Exploring a minibinder interface with RlpA

Our target is the probable endolytic peptidoglycan transglycosylase RlpA from Verrucomicrobiae, possibly a single domain of it: MKYGMAILSGLASALFVAGCDTLGEEPVSLPHGLNHIGMSHSGQTETGEMSYYSVKTNGGSQTASGEKLTNDGHTAAHRTLPFGTKVEVTNLRNNRTAVVRINDRGPFISGRIIDVSIGVAKKLDFVGNGVAPCRIEVLTSN

We start from this 66-residue minibinder: MKEYSLYSKKTKEIFKIRIIKEKDAPEHGQPIRLTPKQLKKYMKEYPELILLDKNGNPISPDEVKE

Predicted structure:
Amino acid sequence: MKYGMAILSGLASALFVAGCDTLGEEPVSLPHGLNHIGMSHSGQTETGEMSYYSVKTNGGSQTASGEKLTNDGHTAAHRTLPFGTKVEVTNLRNNRTAVVRINDRGPFISGRIIDVSIGVAKKLDFVGNGVAPCRIEVLTSN
Amino acid sequence: MKEYSLYSKKTKEIFKIRIIKEKDAPEHGQPIRLTPKQLKKYMKEYPELILLDKNGNPISPDEVKE
Repeated sequence: MKYGMAILSGLASALFVAGCDTLGEEPVSLPHGLNHIGMSHSGQTETGEMSYYSVKTNGGSQTASGEKLTNDGHTAAHRTLPFGTKVEVTNLRNNRTAVVRINDRGPFISGRIIDVSIGVAKKLDFVGNGVAPCRIEVLTSN
Repeated sequence: MKEYSLYSKKTKEIFKIRIIKEKDAPEHGQPIRLTPKQLKKYMKEYPELILLDKNGNPISPDEVKE
């Protein structure tokens, strides 16, 4: 313990916190509305392309959040949304929707905003296409 | 394949990523698997991300090897 503090320069500059312009759990430092750590009732949306993953194509069984990756979970990967965030995904070609929970990170391809499990891709009816235009909306049903 | 962690100053989350070779990169992409080029682009696009080595020390994405 003590040694670690010294490294801090003791200073609590550690108050680090602080200044960081980040927010912690105090109002998420997002001046606009909620703590803004999570998503808000603003109907936050994003449009782009979606694709899907499967246990077979992933080559591994853990998501970025440490969960077991499954084909049938109502889950998805997003580059930045906090894990646990629920999102409504709309396939813009057929207007089908599904709600997914973010438990993974990616995709890392330009224009692609979300990768859903293959089970969700079947429900959204785009497996044959591989990729589909979509809109996602953050849900805040807390 | 090497494993690293990213920390987001924005969400306060740490998550693992795996670096793959360019030749092994799938056409559709895969969650948490990315090439060094993809990692650099990701971190450039989201400057709140801090790359950590296996000991938790911040490192530059330029130090990442396949």

Every structure and outcome you will meet here is a computational prediction, and none comes from an experiment.

The site is mostly loops. The target offers aromatic surfaces at Tyr53, Phe83 and Phe108, charges at Arg79, Asp104 and Arg105, and exposed backbone. In the starting binder, Glu13 and Phe15 of the second strand face the target's Phe83 and Arg105. A binder loop carrying Pro31 and Ile32 runs past the target's Asp104, while the binder's Tyr42 and Tyr46 meet the target's Arg79. In each round we make substitutions in the running best and compare the result with it.

We begin with K12L and R33E, which together are predicted to be harmful. The binder's Lys12 has no lasting contact, but its Arg33 hydrogen-bonds to the backbone of target Asn58 and Gly59. Glutamate cannot donate hydrogen bonds as arginine does, which may matter. The variant cannot be placed reliably on the target, however, and we keep the starting design.

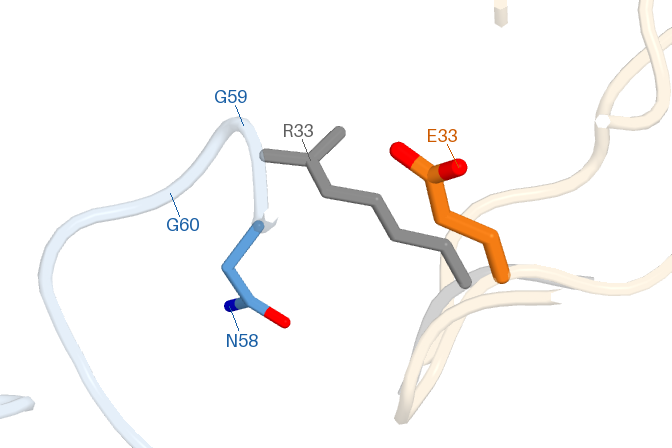
R33E beside target Asn58, Gly59 and Gly60, with the old side chain gray, the new one orange and target residues blue. In every panel, a dashed line is a polar contact in that particular model; the text follows the consensus of the predictions, so the two can differ.

Round two brings K9N and L34Y, and the pair is predicted to be neutral. Binder position 9 makes no steady contact either way. Leu34 rests against the target's Phe108, whereas tyrosine only grazes it. The binder shifts, gaining contact with target Thr80 and losing some with Phe83, so the changes may cancel. Neither substitution is kept.

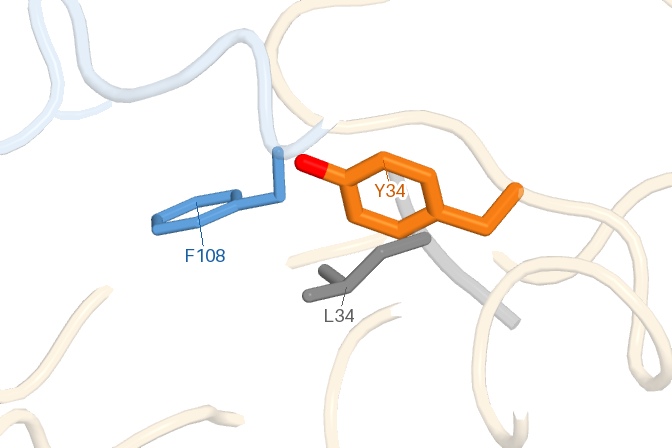
L34Y next to the target's Phe108.

Next come P31D and E48T, predicted to be strongly deleterious. The binder's Pro31 nestles against target Tyr53, Ala77 and Asp104, while its Glu48 only brushes target Thr80. No dependable complex emerges. Plausibly, aspartate loosens the loop and is repelled by Asp104, though we cannot separate the two substitutions.

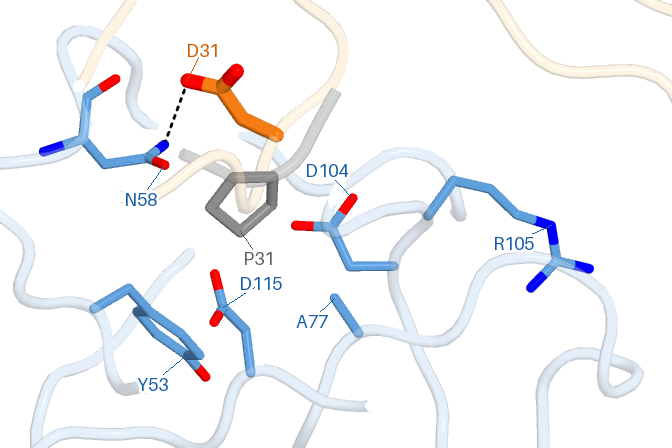
P31D among target Tyr53, Ala77, Asp104 and Asp115.

With I32R and Q38I, the design underperforms in silico. Before the change, binder Ile32 touches target Ala64 and pairs its backbone with that of Arg105, and Gln38, in the binder's helix, lies against target Phe108. A long, charged side chain may be awkward so near Arg105, but the variant's placement is too uncertain to tell.

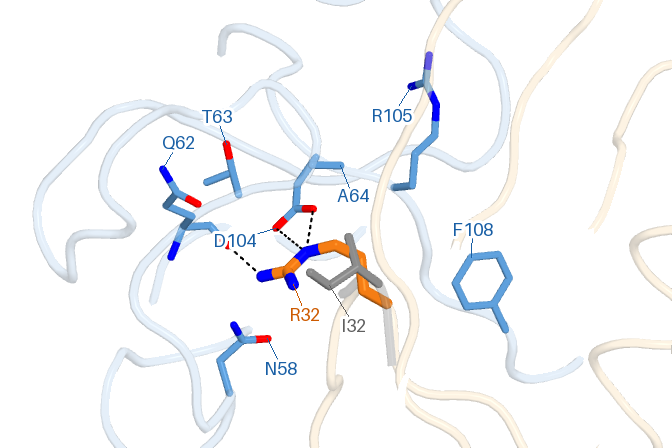
I32R with target Ala64, Asp104 and Arg105.

Round five tries K9T and F15R, a combination predicted to be very harmful. Binder Lys9 has no steady partner, but Phe15 lays its ring against the target's Ala64, Phe83 and Arg105. Arginine would remove that nonpolar face and set one positive charge beside another, which may be why no convincing binding arrangement remains.

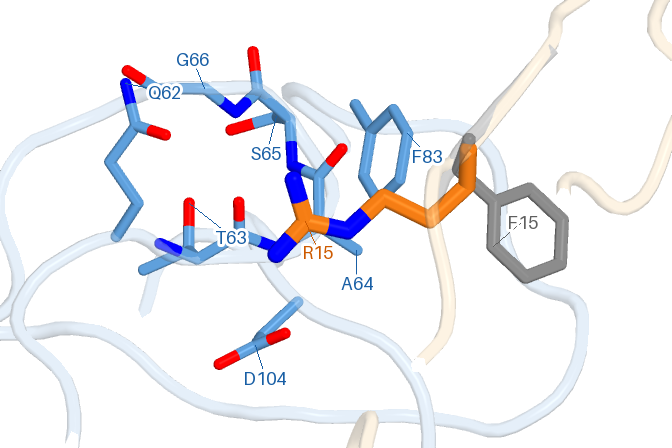
F15R laid onto the earlier design's pose, near target Ala64, Phe83 and Asp104.

What about F15L with Q38R? This variant underperforms badly in silico, with no trustworthy placement. Leucine keeps binder position 15 hydrophobic, so the flat aromatic ring itself may be what suits target Phe83 and Arg105. Be careful, though, because the binder's Gln38, which leans on target Phe108, is replaced too. The starting design is still the running best.

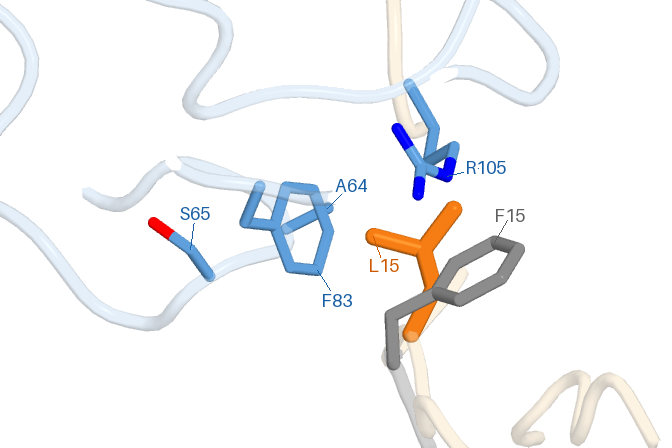
F15L superimposed on the earlier pose, with target Ala64, Ser65, Phe83 and Arg105.

In round seven, T11N and H28F are predicted to be beneficial. In a binder loop, Asn11 keeps threonine's contact with target Pro82 and adds a hydrogen bond to the backbone of Thr80, perhaps because its amide reaches farther. The binder's His28 has a backbone hydrogen bond to target Arg112, whereas Phe28 lies against target Ser51, Gly130 and Val131. Some contacts with target Asn58 and Gly59 disappear. Either substitution could supply the gain, and both enter the running best.

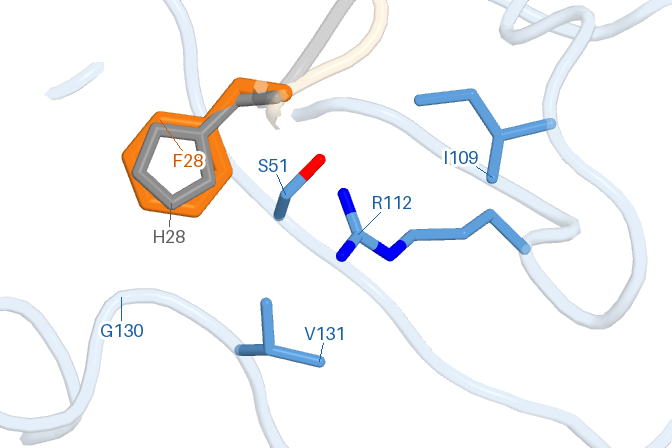
H28F amid target Ser51, Arg112, Gly130 and Val131.

Now we make F28H and P31R, and the result outperforms the running best in silico. The restored binder His28 touches only target Gly130. Arg31 retains proline's contacts with target Tyr53 and Asp104, extends to Leu69, forms a salt bridge with Asp104, and hydrogen-bonds to the backbone of Asn58, Gly59 and Gln62. A positive hydrogen-bond donor suits an acid surrounded by exposed backbone, and probably explains the gain. We carry this design forward.

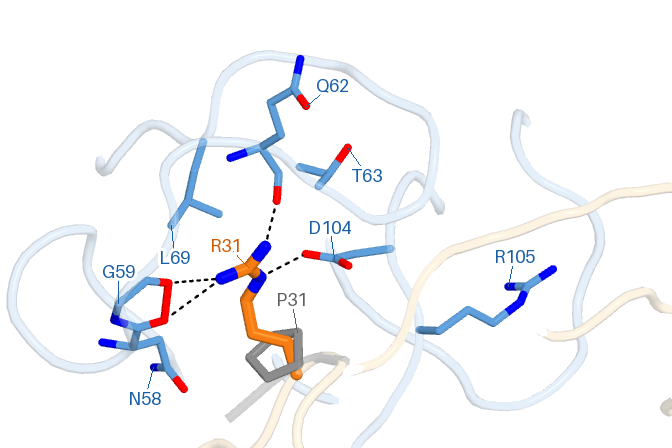
P31R with target Asn58, Gly59, Gln62, Leu69 and Asp104.

Round nine, H28Y with R31P, is predicted to be deleterious. Binder Tyr28 touches target Gly130 just as histidine does. Pro31 settles against target Tyr53, Ala77 and Asp104, but offers neither the salt bridge nor the hydrogen bonds of arginine. That loss, with nothing to replace it, seems the likelier cause, and the variant is set aside.

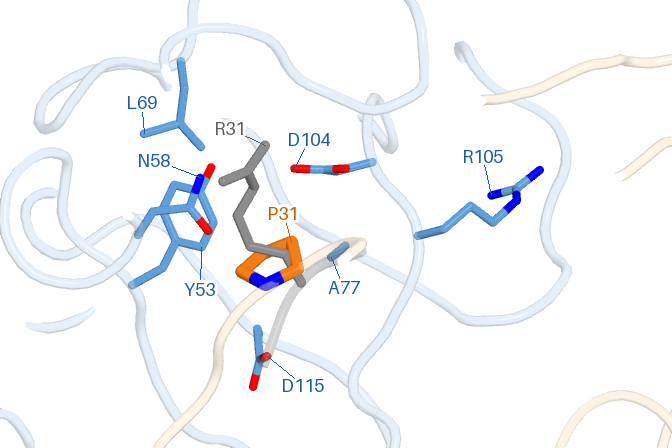
R31P near target Tyr53, Asn58, Ala77 and Asp104.

The pairing of N11T and I32N underperforms in silico. Binder Thr11 still touches target Pro82 but loses the hydrogen bond to Thr80. Binder Asn32 keeps the backbone pairing with target Arg105 and trades contact with Ala64 for a hydrogen bond to Asp104. The losses apparently outweigh the gains, even with a new bond from binder Glu27 to target Arg112, so the running best stands.

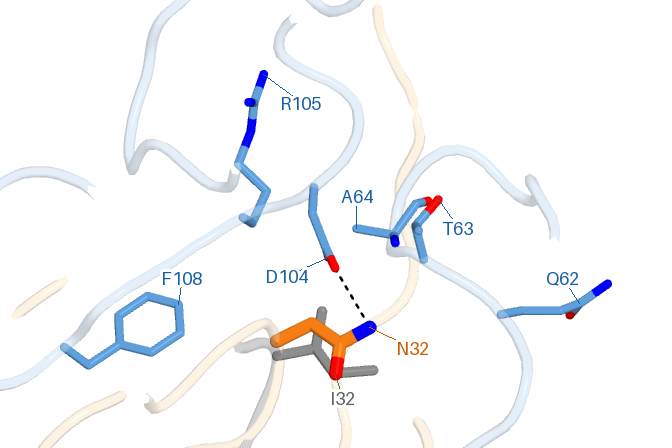
I32N alongside target Ala64, Asp104 and Arg105.

We turn to R31Y and R33T, which are predicted to be severely harmful. By now the binder's Arg33 only skims target Asn58 and Phe108, so suspicion falls on position 31. A stiff, neutral tyrosine could not reproduce arginine's salt bridge with target Asp104. That remains an inference, since the variant finds no reliable position.

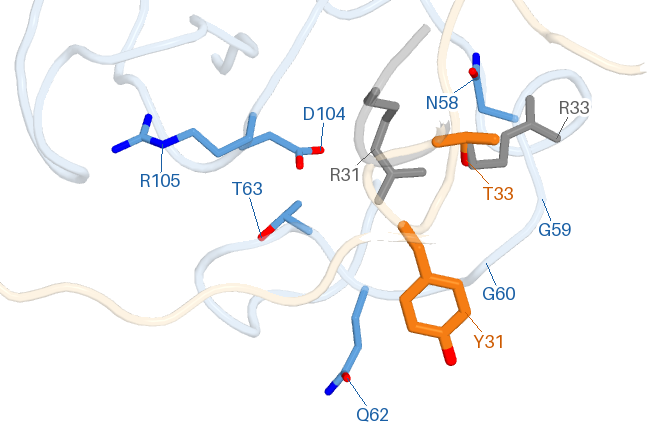
R31Y and R33T laid onto the earlier pose, by target Asn58, Gly59, Gln62 and Asp104.

In round twelve, R31T and I32R underperform by a wide margin in silico. Binder Thr31 touches target Tyr53, Ala77 and Asp115 and hydrogen-bonds to Asn58. Binder Arg32 lies along target Thr63, Ala64 and Asp104 without recovering the salt bridge, and binder Phe15 slips off target Phe83. Simply having an arginine near Asp104 appears insufficient, and we keep neither change.

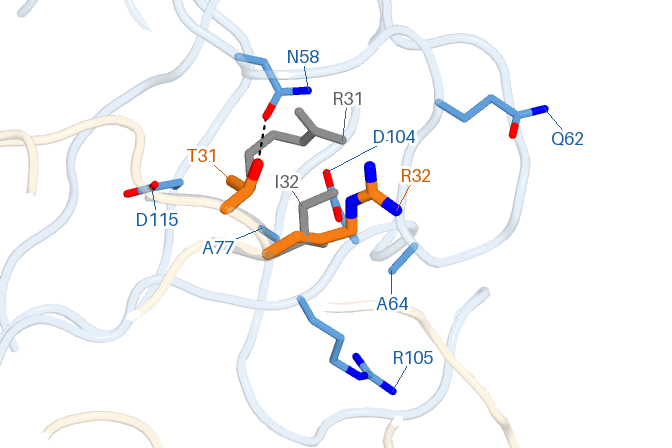
R31T and I32R with target Asn58, Ala64, Ala77 and Asp104.

Then come R31P and I32N, which together are predicted to be helpful. Binder Pro31 sits on target Tyr53, Ala77 and Asp115. Binder Asn32 now hydrogen-bonds to target Asn58, Asp104 and the backbone of Gln62, while keeping the Ala64 contact and the backbone pairing with Arg105. Elsewhere, binder Glu3 and Arg18 reach target Gln62, and binder Lys16 pairs its backbone with target Ala64, although the binder's Gln30 and Gln38 lose hydrogen bonds. This becomes the running best.

Notice that each substitution has already appeared in a losing pair. One reading is that Arg31 and Asn32 compete for the same polar patch, and proline leaves asparagine room to engage it. Those earlier rounds also changed other positions, so they cannot prove it.

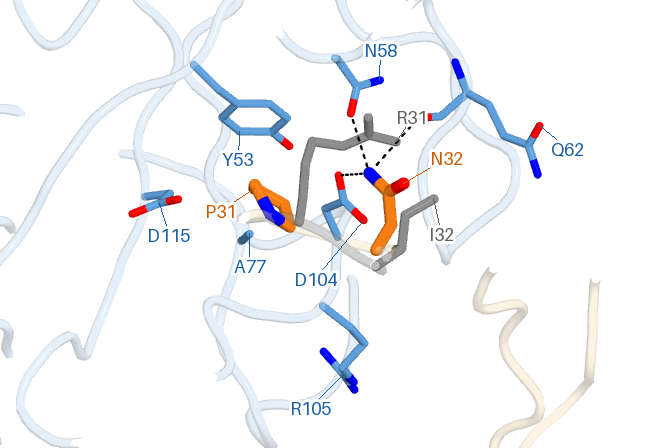
R31P and I32N among target Tyr53, Asn58, Gln62 and Asp104.

Round fourteen introduces E13K and F15S, predicted to be highly deleterious. The binder's Glu13 forms a salt bridge with target Arg105 and a hydrogen bond to the backbone of Phe83, while lysine holds on to nothing. Binder Ser15 still touches target Ala64 and Phe83 but no longer reaches Arg105. Both positions thus let go of that arginine, and binder Asn11 loses its contacts too.

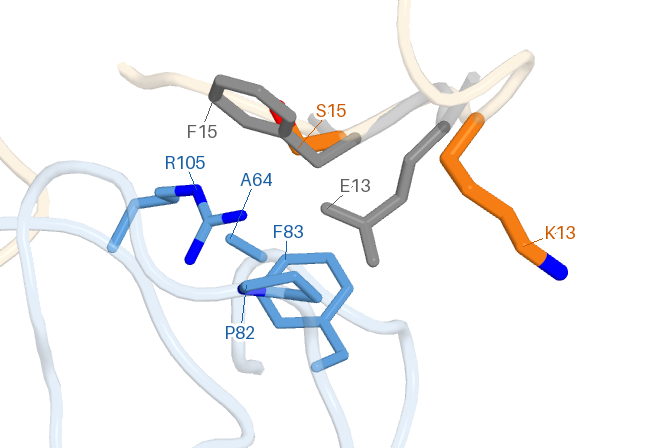
F15S and E13K facing target Ala64, Pro82, Phe83 and Arg105.

With E13R and K16E, the design greatly underperforms in silico. Binder position 16 keeps its backbone pairing with target Ala64. Binder Arg13 touches target Phe83 and bonds to the backbone of Ser65, but the salt bridge is gone, and binder Asn32 loses much of its network. As with lysine, a positive charge seems poorly suited to facing target Arg105.

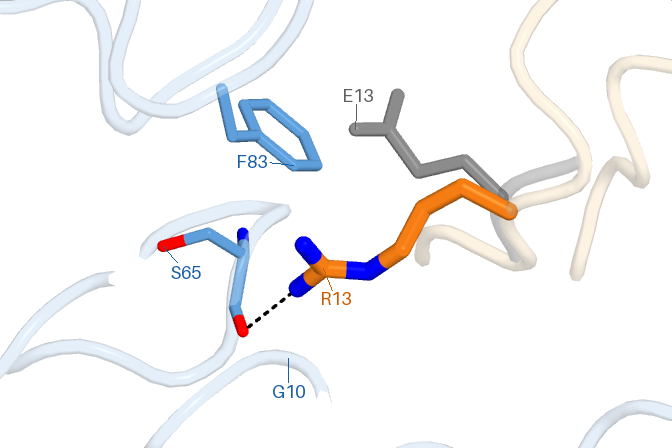
E13R near target Ser65 and Phe83, with the old binder laid onto the new pose.

Our next substitutions, P31L and L34S, are predicted to be very harmful, and leave no credible model of the complex. Leucine would remove the ring that restrains the binder loop over target Tyr53 and Ala77. Serine would take away the hydrophobic contact of binder Leu34 with target Phe108. Either could be responsible.

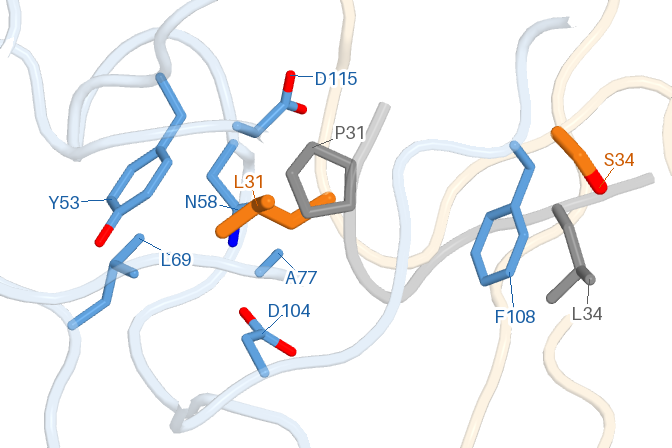
P31L and L34S with target Tyr53, Ala77, Phe108 and Asp115.

Round seventeen combines E13L with Y42F and is predicted to be strongly deleterious. Leucine cannot form binder Glu13's salt bridge. Binder Tyr42 lies against target Arg79 and Phe108 and hydrogen-bonds to the Arg79 backbone, and phenylalanine keeps its ring but lacks the hydroxyl. Losing these polar anchors may explain why the variant has no well-defined placement.

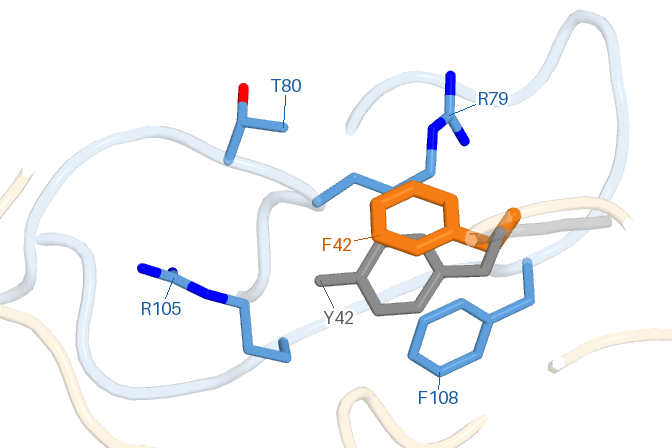
Y42F overlaid on the earlier pose, beside target Arg79, Thr80 and Phe108.

The pair S5K and K41E is predicted to be harmless, with no gain either. Position 5, in the binder's first strand, has no steady contact before or after. Binder Lys41 hydrogen-bonds to target Ser110 and glutamate does not, suggesting that this bond contributes little. The running best is unchanged.

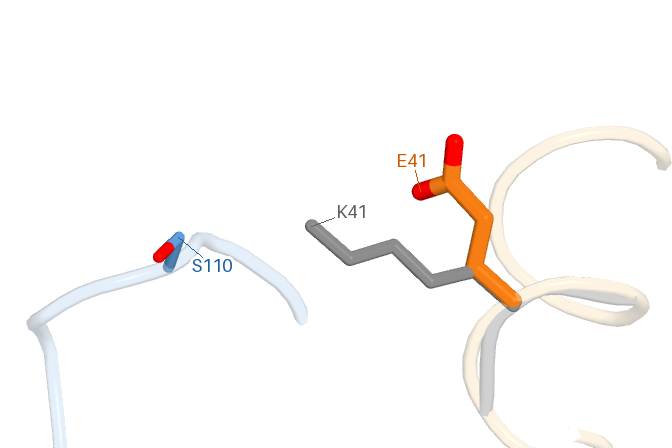
K41E next to the target's Ser110.

In round nineteen, N32L and Q38V underperform heavily in silico. Binder Val38 makes closer contact with target Phe108 than glutamine does, but Leu32 retains only the contact with target Ala64. The hydrogen bonds at position 32 vanish, as do the contacts of binder Glu3, Lys16 and Arg18. This supports the idea that asparagine helps organize the neighboring interface.

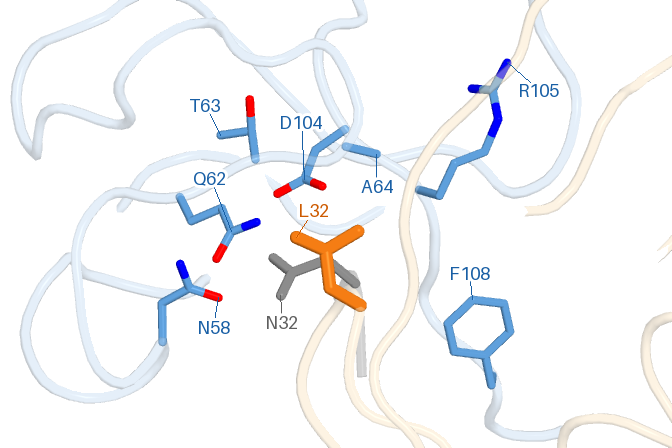
N32L amid target Asn58, Gln62, Ala64, Asp104 and Arg105.

The best design overall is therefore the one from round thirteen. It differs from the start only by T11N and I32N, yet far outperforms it in silico, with a confidently predicted interface. Here is its sequence: MKEYSLYSKKNKEIFKIRIIKEKDAPEHGQPNRLTPKQLKKYMKEYPELILLDKNGNPISPDEVKE

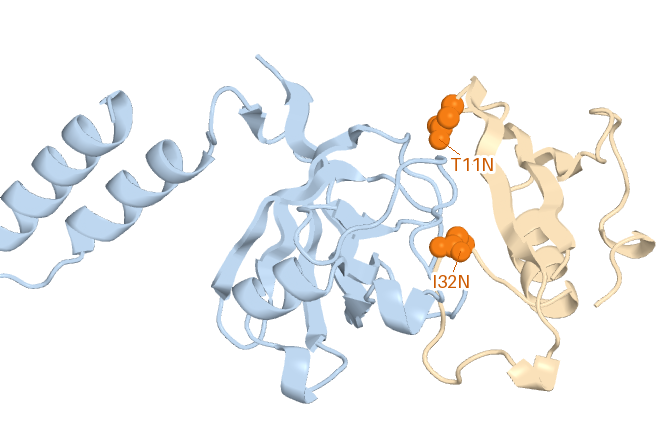
The whole final complex, with the target pale blue, the binder pale orange and side chains that differ from the start as orange spheres.

So what does this target want? Because the substitutions come in pairs, our answers for single positions are inferences. The predictions favor an acidic residue at binder position 13 and an aromatic ring at 15, both meeting target Phe83 and Arg105. They favor a compact proline at 31 beside an asparagine at 32, whose amide can both donate and accept hydrogen bonds among target Asn58, Gln62 and Asp104. Arginine at 31 with isoleucine at 32 is a less favored route to the same patch. Around this center, the preferred design has asparagine at 11 for the backbone of target Thr80, leucine at 34 for target Phe108, and tyrosines at 42 and 46 for target Arg79, though position 46 is never varied.

Binder positions 5, 9 and 41 look tolerant, and 34 accepts tyrosine. The predictions argue against a positive or nonpolar residue at 13, against losing the ring at 15, against aspartate, tyrosine, threonine or leucine at 31, and against arginine or leucine at 32.